The target is a chemotaxis protein from Pseudomonas.

Target sequence: MKVSLSVAGLARSNESEKNSDIGESDLSATIRQLLKLIRELKAQLAEKMAELQALMAQQGLDAETRQMRAQALQTEVGSLSGALSSANAQLVKVIREEGLSAEQSASIASLM

Starting antibody Fv, numbered sequentially along each chain: VH: EVQLVQSGPEVKKPGASIKVSCRASGYDFTGYLITWVRQAPGQGLEWMGWIADFDGDTNSAQKFQGRVTMTTDTSTSTAYMEVRSLRSDDTAVYYCARTPFIFGMPLSIDYWGQGTLVTVSS VL: DIVMTQSPLSLPVTLGQPASISCRSSRGPRRIFGQFLMNWFQQRPGQSPRRLIHNVFMRDSGVPDRFSGSGSRTDFTLKISRVEAEDVGVYYCMQSDPAPATFGQGTKVEIK

The two are predicted to dock like this:
Amino acid sequence: MKVSLSVAGLARSNESEKNSDIGESDLSATIRQLLKLIRELKAQLAEKMAELQALMAQQGLDAETRQMRAQALQTEVGSLSGALSSANAQLVKVIREEGLSAEQSASIASLM
Amino acid sequence: EVQLVQSGPEVKKPGASIKVSCRASGYDFTGYLITWVRQAPGQGLEWMGWIADFDGDTNSAQKFQGRVTMTTDTSTSTAYMEVRSLRSDDTAVYYCARTPFIFGMPLSIDYWGQGTLVTVSS
Amino acid sequence: DIVMTQSPLSLPVTLGQPASISCRSSRGPRRIFGQFLMNWFQQRPGQSPRRLIHNVFMRDSGVPDRFSGSGSRTDFTLKISRVEAEDVGVYYCMQSDPAPATFGQGTKVEIK
């Protein structure tokens, strides 16, 4: 599944620069796209976890509002975690199907 | 539903070996690590190591290196953990557990097998 | 190796009252998604462990909201806001990375 949160990730201009190493790799287009997706999902997951942690530490917020916002963030974190798990599983599958060497697999690990 | 079903209890003499099996179902076995954890009677949990079915990579606690071997069989979605040169202080319940990973990094154990009691007595 | 130290090791509690379990690591566990790889497990009598909390504060699906996790760097806490009878068991904290993963000694929660 392509995650539409990529619009917000693409608005952070430095992420195109982060992915230049993937684009310059000798890996297949399928693997390159999965690596880019995994990086984007990791970044968004980290952002949502940070938002949730900040919410739990926020002073002066009433309990009902905190609970409501926390539930919404936990749902987003769950969704992102599921998408990340799926993308990682697909990456493993594609690596096996393409018969990549141990050397190529180490290259993939370094690009994560 | 994710399930990890382990082999039954065993009684062994010191110096013998034991191979515990862990059959996984309900998920893509190759996409996750299998972690082994043991628990001596009345004691806490002790991490032993993990194996990745994907490429056969392993990582184990130093105290077990040299006498623990972890393997998998992709075709049956089964992990194995063998402890050689058993001693009485190896008496424990041995758990297999699923560990998600992002390539290059294990995350947290999320599902546990039912455990396998291994008793080592002379 | 990171040593995880729990306190208390034995925690008698009254039904309906809060409980708090502390876990201290000898140094900071690995971070992912901006959070420490620090987890909490519950082991009911005669059962396998069950994960309650991952990444310091993220409650697993199906875990009641009376369980909460918090902390940073080397000091982590599991709280039960209102202890119920089914909460009897041993609770373990665990850091997942760097290897070797390590558990705290366990905290036995009992109804007094």
């Amino acid at each position: 599944m392509k995650v539409s949160l990529s619009v917000a990730g693409l608005a952070r201009s430095n992420e195109s620069e982060k992915n230049s190493d993937i684009g310059e790799s000798d890996l297949s287009a399928t693997i390159r796209q999965l690596l880019k997706l995994i990086r984007e999902l990791k970044a968004q997951l980290a952002e949502k976890m940070a938002e949730l942690q900040a919410l739990m530490a926020q002073q002066g917020l009433d309990a009902e509002t905190r609970q409501m916002r926390a539930q919404a963030l936990q749902t987003e974190v769950g969704s992102l975690s599921g998408a990340l798990s799926s993308a990682n599983a697909q990456l493993v599958k594609v690596i096996r199907e393409e018969g990549l060497s141990a050397e190529q697999s180490a290259s993939i690990a370094s690009l994560m | 539903e994710v399930q990890l079903v382990q082999s039954g209890p065993e009684v062994k003499k010191p110096g013998a070996s034991i191979k515990v099996s862990c059959r996984a179902s309900g998920y893509d076995f190759t996409g996750y690590l299998i972690t082994w954890v043991r628990q001596a009677p009345g004691q806490g949990l002790e991490w032993m190591g993990w194996i990745a079915d994907f490429d056969g990579d392993t990582n184990s606690a130093q105290k077990f290196q040299g006498r623990v071997t972890m393997t998998t069989d992709t075709s049956t979605s089964t992990a194995y953990m063998e402890v050689r040169s058993l001693r009485s202080d190896d008496t424990a319940v041995y758990y297999c557990a699923r560990t998600p990973f992002i390539f290059g990094m294990p995350l947290s154990i999320d599902y546990w097998g039912q455990g396998t009691l291994v008793t080592v007595s002379s | 190796d990171i040593v995880m130290t729990q306190s208390p090791l034995s925690l008698p509690v009254t039904l309906g009252q809060p409980a708090s379990i502390s876990c201290r690591s000898s140094r900071g566990p690995r971070r992912i998604f901006g959070q420490f790889l620090m987890n909490w497990f519950q082991q009911r009598p005669g059962q396998s462990p069950r994960r309650l909390i991952h990444n310091v504060f993220m409650r697993d699906s199906g875990v009641p909201d009376r369980f909460s996790g918090s902390g940073s760097r080397t000091d982590f806490t599991l709280k039960i806001s209102r202890v119920e009878a089914e909460d009897v068991g041993v609770y373990y904290c665990m850091q997942s990375d760097p290897a070797p993963a390590t558990f705290g000694q366990g905290t036995k929660v009992e109804i007094k």

All structures and binding changes here are computational predictions, not experimental observations.

The first mutant is H:Ile102Val + L:Asn55Ala (H: and L: mark the heavy and light chains; target residues have no prefix). H:Ile102, in CDR-H3, rests against Lys42 and Leu84, while L:Asn55, in CDR-L2, grazes Met49. Computed binding goes down sharply, and the starting design remains the parent sequence. No reliable bound arrangement emerges. Both side chains shrink and may leave gaps, but their effects cannot be separated.

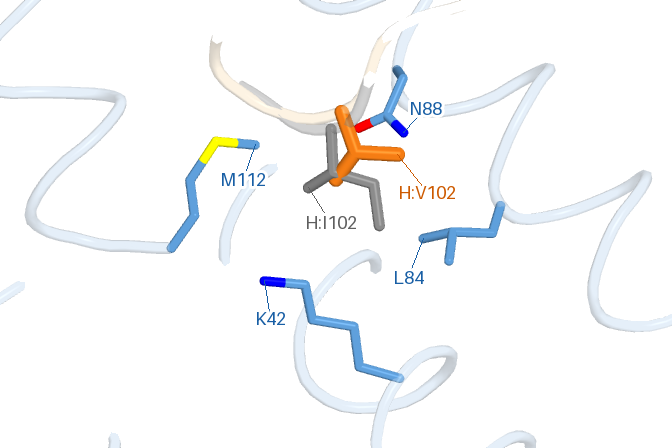
H:Ile102Val near Lys42, Leu84, Asn88 and Met112, with the old side chain gray, the new one orange and target residues blue. Throughout, dashed lines are the polar contacts of just the one model drawn; the text follows the consensus of the predictions, so the two can differ.

Next is H:Tyr32Pro + H:Phe101Leu. H:Tyr32, in CDR-H1, brushes Ser85; H:Phe101, in CDR-H3, contacts Val92 and hydrogen-bonds to Asn88 through its backbone. The pair is predicted to be deleterious and is dropped. Its contacts are uncertain. Proline may distort CDR-H1, or leucine may cover Val92 less well than a ring does.

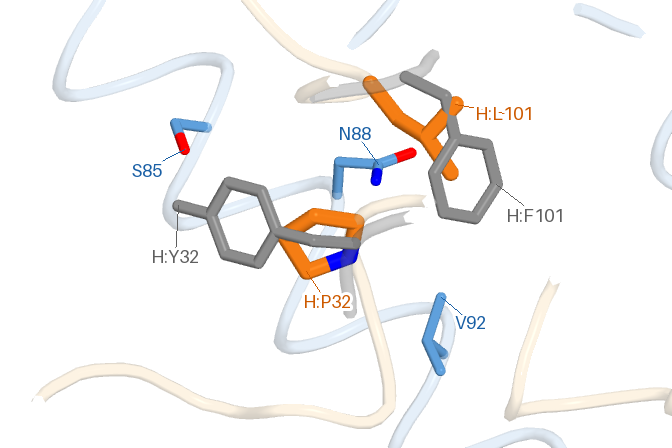
H:Tyr32Pro + H:Phe101Leu overlaid on the parent pose, with Ser85, Asn88 and Val92.

H:Phe54Tyr adds a hydroxyl to a CDR-H2 ring lying against Val92, Ile95 and Arg96. The mutant is predicted to bind better and becomes the parent sequence. Of those contacts, tyrosine keeps only Val92, and L:Gln35 loses its packing against Met49, so the contacts do not explain the gain. A more polar ring may suit the surroundings of charged Arg96.

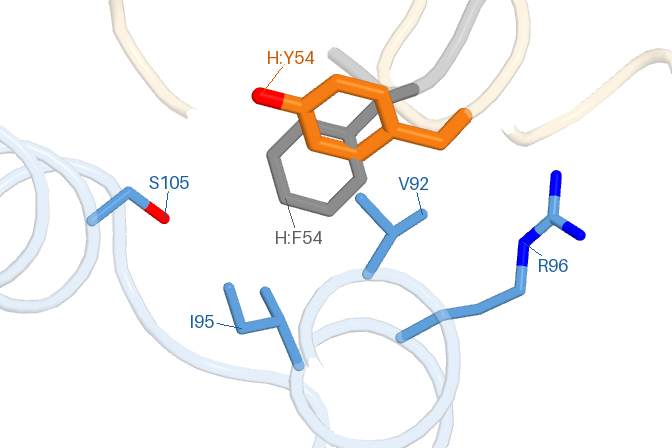
H:Phe54Tyr with Val92, Ile95, Arg96 and Ser105.

L:Phe33Trp enlarges a CDR-L1 residue nestled among Lys42, Leu45, Ala46, Met49 and Leu84. It is predicted to be strongly deleterious, and phenylalanine stays. The antibody can no longer be placed with confidence, perhaps because this largely nonpolar helical patch has no room for an indole.

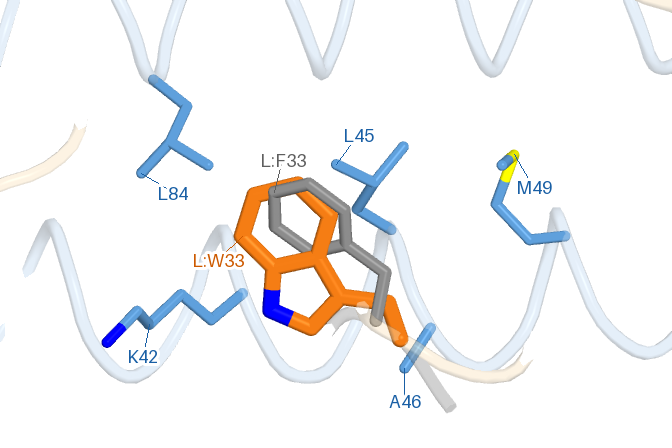
L:Phe33Trp with Lys42, Leu45, Ala46, Met49 and Leu84.

H:Ile102Leu + L:Phe36Tyr alters both chains. In the parent sequence, H:Ile102 touches Lys42, Leu84 and Met112, while L:Phe36, in CDR-L1, has no consistent target contact. Computed binding goes up, and both replacements are carried forward. H:Leu102 keeps those neighbors and adds Asn88, H:Tyr54 gains a backbone hydrogen bond with Arg96, and L:Tyr36 still has no steady partner. Branching farther from the backbone may give leucine a better fit, though neither replacement is tested alone.

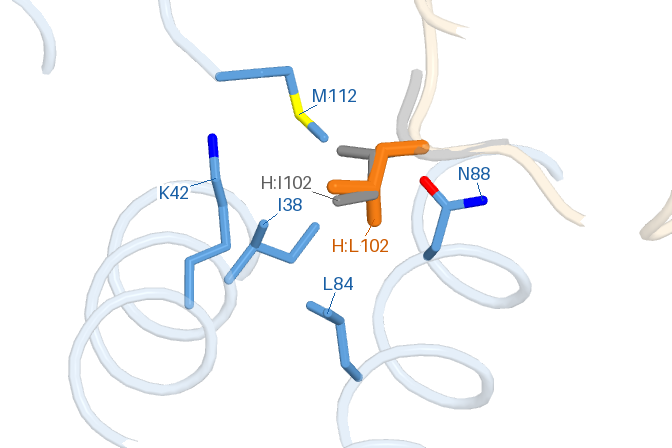
H:Ile102Leu with Ile38, Lys42, Leu84, Asn88 and Met112.

H:Tyr32Glu + H:Tyr54Thr exchanges two rings: the first skims Ser85, and the second meets Val92 and has the backbone hydrogen bond with Arg96. This mutant is predicted to bind far worse and is set aside. No dependable complex is modelled. Threonine may be too short to cover Val92, and the new charge in CDR-H1 could also contribute.

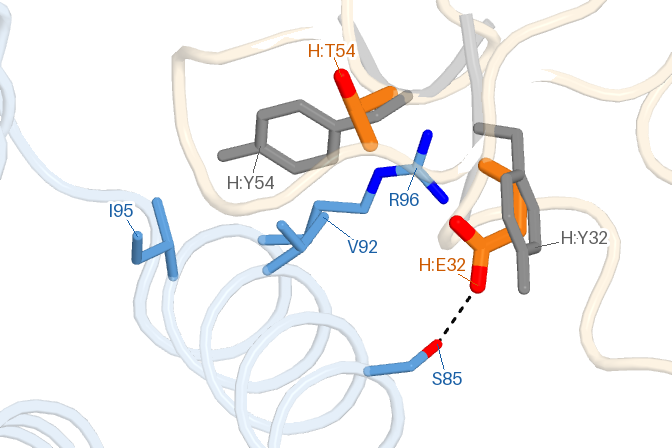
H:Tyr32Glu + H:Tyr54Thr with Ser85, Val92, Ile95 and Arg96.

L:Phe33Trp returns on the updated parent sequence, where phenylalanine still contacts Lys42, Leu45, Ala46, Met49 and Leu84. Computed binding again falls steeply, and the replacement is discarded. The binding mode is unresolved, as before, suggesting that the intervening replacements make no extra room for a larger ring.

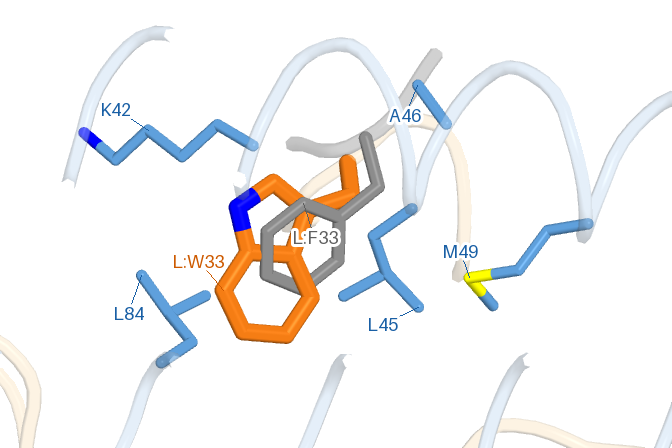
L:Phe33Trp among Lys42, Leu45, Ala46, Met49 and Leu84.

L:Gly34Ala adds a methyl group to a CDR-L1 residue in marginal contact with Ala46. The predicted effect is highly deleterious, so glycine is retained. There is no trustworthy pose, and so faint a contact hardly explains the loss. The loop may need a backbone conformation or tight spacing that only glycine allows.

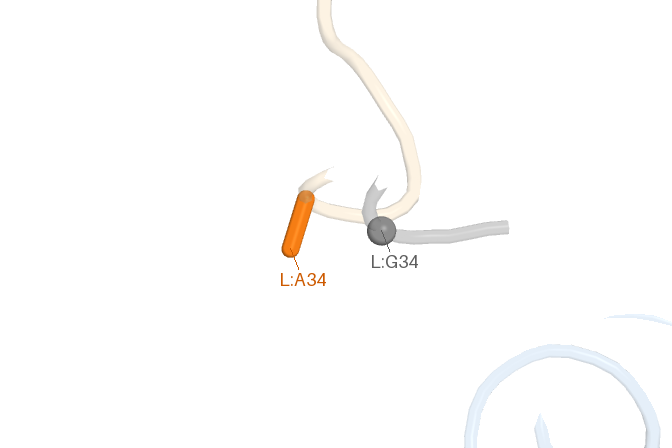
L:Gly34Ala overlaid on the parent pose, with no target residue near enough to draw.

H:Tyr54Met puts a flexible thioether at the CDR-H2 position that engages Val92 and Arg96. Much worse binding is predicted, and the parent sequence stands. The new contacts cannot be assigned. Hydrophobicity alone seems insufficient here, and the flat, rigid shape of a ring may matter.

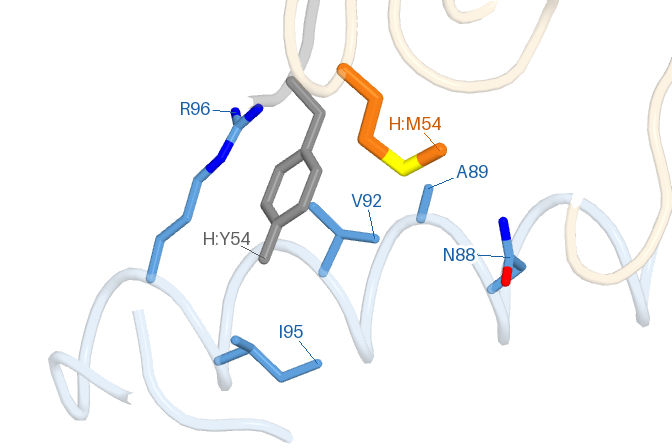
H:Tyr54Met with Asn88, Ala89, Val92, Ile95 and Arg96.

L:Phe57Gly changes a CDR-L2 residue that lies across Met49, Leu52 and Gln53. Computed binding drops a long way, and the mutant is not kept. The complex has no well-defined geometry. Glycine probably leaves this nonpolar stretch of helix uncovered and may also loosen the loop.

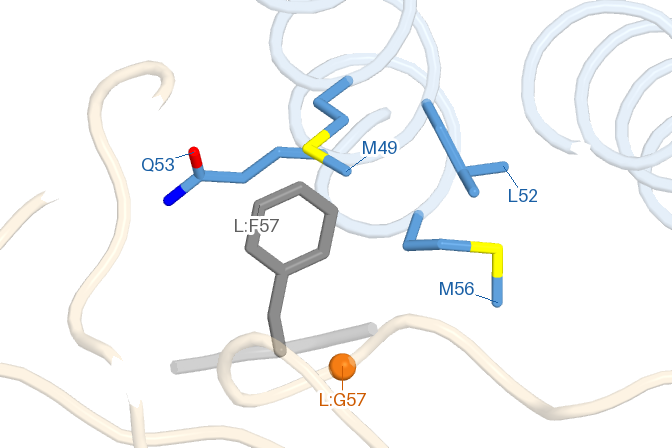
L:Phe57Gly with Met49, Leu52, Gln53 and Met56.

H:Tyr54Asp introduces an acid where tyrosine touches Val92 and makes its backbone hydrogen bond with Arg96. It is predicted to be severely deleterious, so tyrosine stays. A salt bridge to Arg96 is conceivable, but no credible pose supports one. A short, charged side chain is likely a poor partner for Val92.

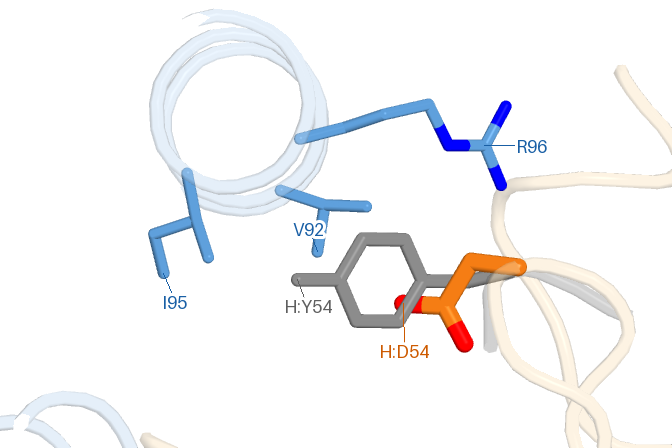
H:Tyr54Asp overlaid on the parent pose, with Val92, Ile95 and Arg96.

H:Tyr54Gln offers a neutral amide to the same partners, Val92 and Arg96. This mutant is also predicted to bind far worse and is dropped. Its placement is uncertain, but together with methionine and aspartate it points to a preference for an aromatic ring.

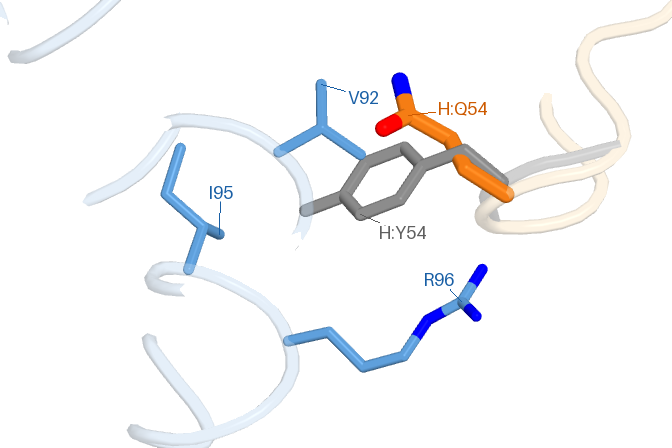
H:Tyr54Gln overlaid on the parent pose, beside Val92, Ile95 and Arg96.

H:Phe103Ile alters a CDR-H3 residue that contacts Val92, Ile95, Ser105, Ile108, Ala109 and Met112, with a backbone hydrogen bond to Asn88. The replacement is predicted to be beneficial and joins the parent sequence. Isoleucine gives up Val92 and Ser105, picks up Leu91 and keeps the rest, including the hydrogen bond. Its compact, branched shape may fit this mostly aliphatic pocket more closely.

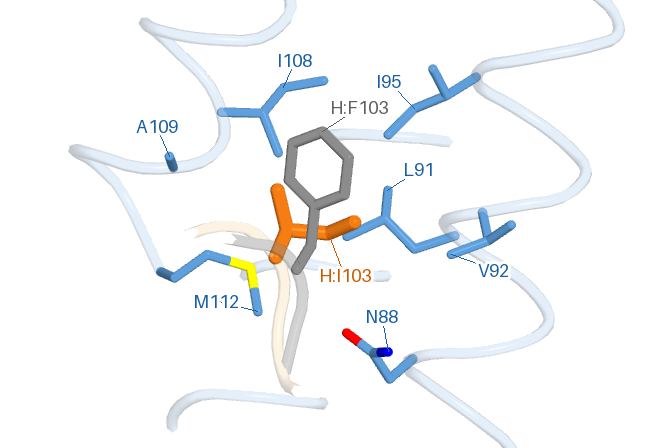
H:Phe103Ile with Asn88, Leu91, Val92, Ile95, Ile108, Ala109 and Met112.

L:Gln35Lys places a positive charge at a CDR-L1 position that hydrogen-bonds to Gln53. Computed binding goes down, and glutamine remains. Lysine keeps that bond and adds packing against Met49 and Gln53, while H:Leu102 loses Met112. That loss, or the cost of partly burying a charge, may outweigh the added contacts.

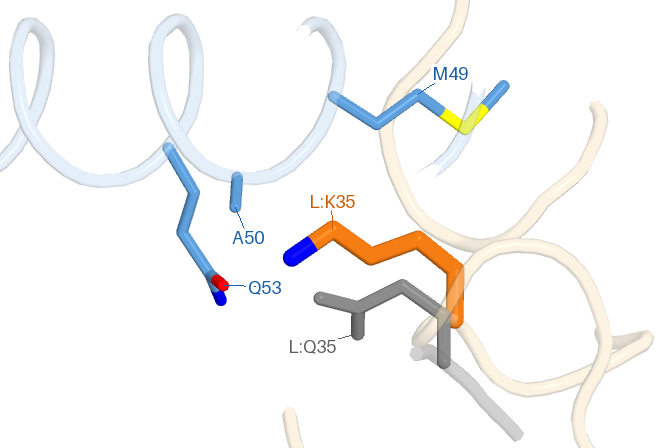
L:Gln35Lys with Met49, Ala50 and Gln53.

In H:Phe101Asn + L:Gly34Ile, the original phenylalanine contacts Val92 and bonds to Asn88 through its backbone, while the glycine just reaches Ala46. The pair is predicted to be strongly deleterious and is not carried forward. No clear binding mode is found. Given the alanine result, bulk at L:Gly34 could suffice to explain this, although losing the ring beside Val92 may add to it.

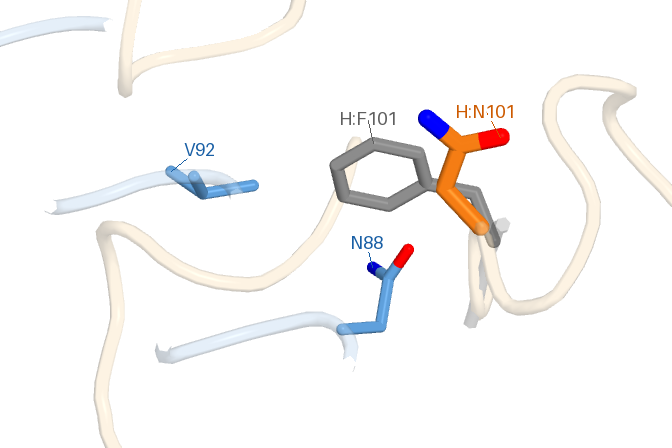
H:Phe101Asn overlaid on the parent pose, with Asn88 and Val92.

L:Phe57Asn substitutes a small amide for the ring against Met49, Leu52 and Gln53. The mutant is predicted to bind worse, leaving the parent sequence unchanged. Asparagine retains only a glancing contact with Gln53. As with glycine, the likely cost is lost nonpolar cover over Met49 and Leu52.

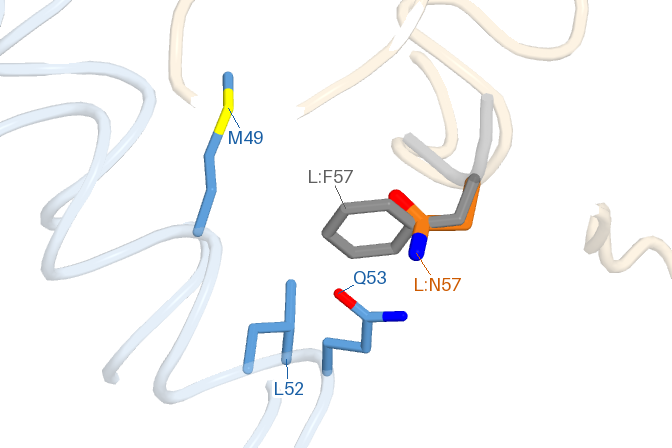
L:Phe57Asn with Met49, Leu52 and Gln53.

H:Ile103Met brings an unbranched side chain to the position that touches Leu91, Ile95, Ile108, Ala109 and Met112 and hydrogen-bonds to Asn88. Computed binding declines, so isoleucine is kept. Methionine additionally reaches Val92 and Ser105, but the backbone bond to Asn88 disappears and H:Tyr54 no longer rests against Arg96. Phenylalanine and isoleucine both preserve the Asn88 bond, so methionine may be shifting the loop.

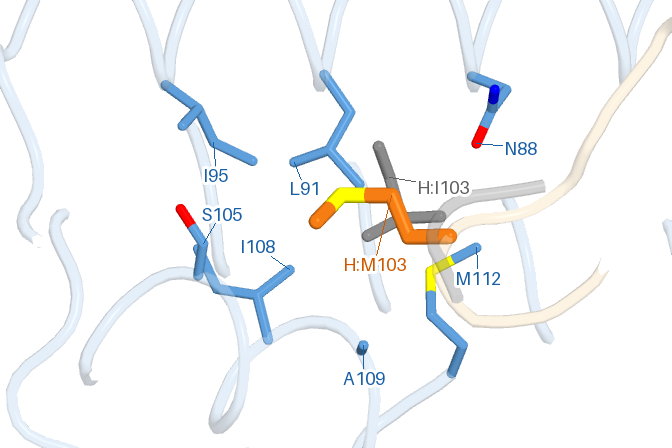
H:Ile103Met with Asn88, Leu91, Ile95, Ser105, Ile108, Ala109 and Met112.

The best design carries H:Phe54Tyr + H:Ile102Leu + H:Phe103Ile + L:Phe36Tyr. It is predicted to bind far better than the starting antibody, with a confidently modelled interface.

Final sequence: VH: EVQLVQSGPEVKKPGASIKVSCRASGYDFTGYLITWVRQAPGQGLEWMGWIADYDGDTNSAQKFQGRVTMTTDTSTSTAYMEVRSLRSDDTAVYYCARTPFLIGMPLSIDYWGQGTLVTVSS VL: DIVMTQSPLSLPVTLGQPASISCRSSRGPRRIFGQYLMNWFQQRPGQSPRRLIHNVFMRDSGVPDRFSGSGSRTDFTLKISRVEAEDVGVYYCMQSDPAPATFGQGTKVEIK

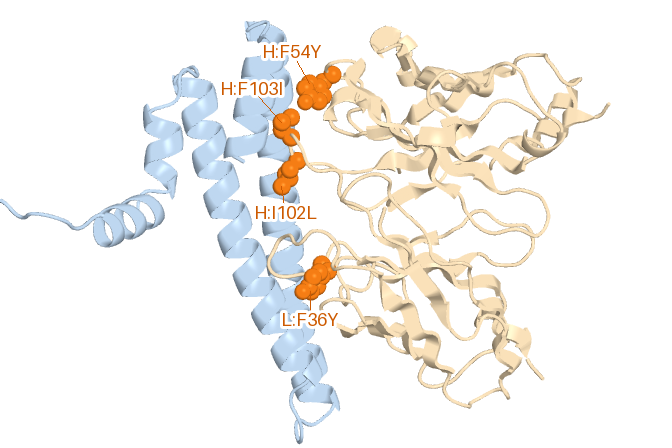
The final complex, with the target pale blue, the antibody pale orange and the side chains that differ from the start as orange spheres.

On this mostly helical site, the predictions favor closely fitted hydrophobic side chains supported by hydrogen bonds. In CDR-H3, that means H:Phe101 against Val92, H:Leu102 against Lys42, Leu84 and Met112, and branched H:Ile103 among Leu91, Ile95, Ile108, Ala109 and Met112, with the backbones of H:Phe101 and H:Ile103 bonded to Asn88. In CDR-H2, they favor an aromatic ring beside Val92 and Arg96, with H:Tyr54 the best tried.

On the light chain, they favor L:Phe33 and L:Phe57 around Met49, neutral L:Gln35 bonded to Gln53, and L:Gly34 left without a side chain. L:Met58 also covers Met49 and Leu52 but is never varied, and the separate contribution of L:Tyr36 is unknown.

The predictions argue against enlarging L:Phe33 or L:Gly34, removing the rings of H:Tyr54 or L:Phe57, and putting lysine in place of L:Gln35. Touching more target residues does not by itself raise computed binding, particularly when a backbone hydrogen bond is lost in exchange.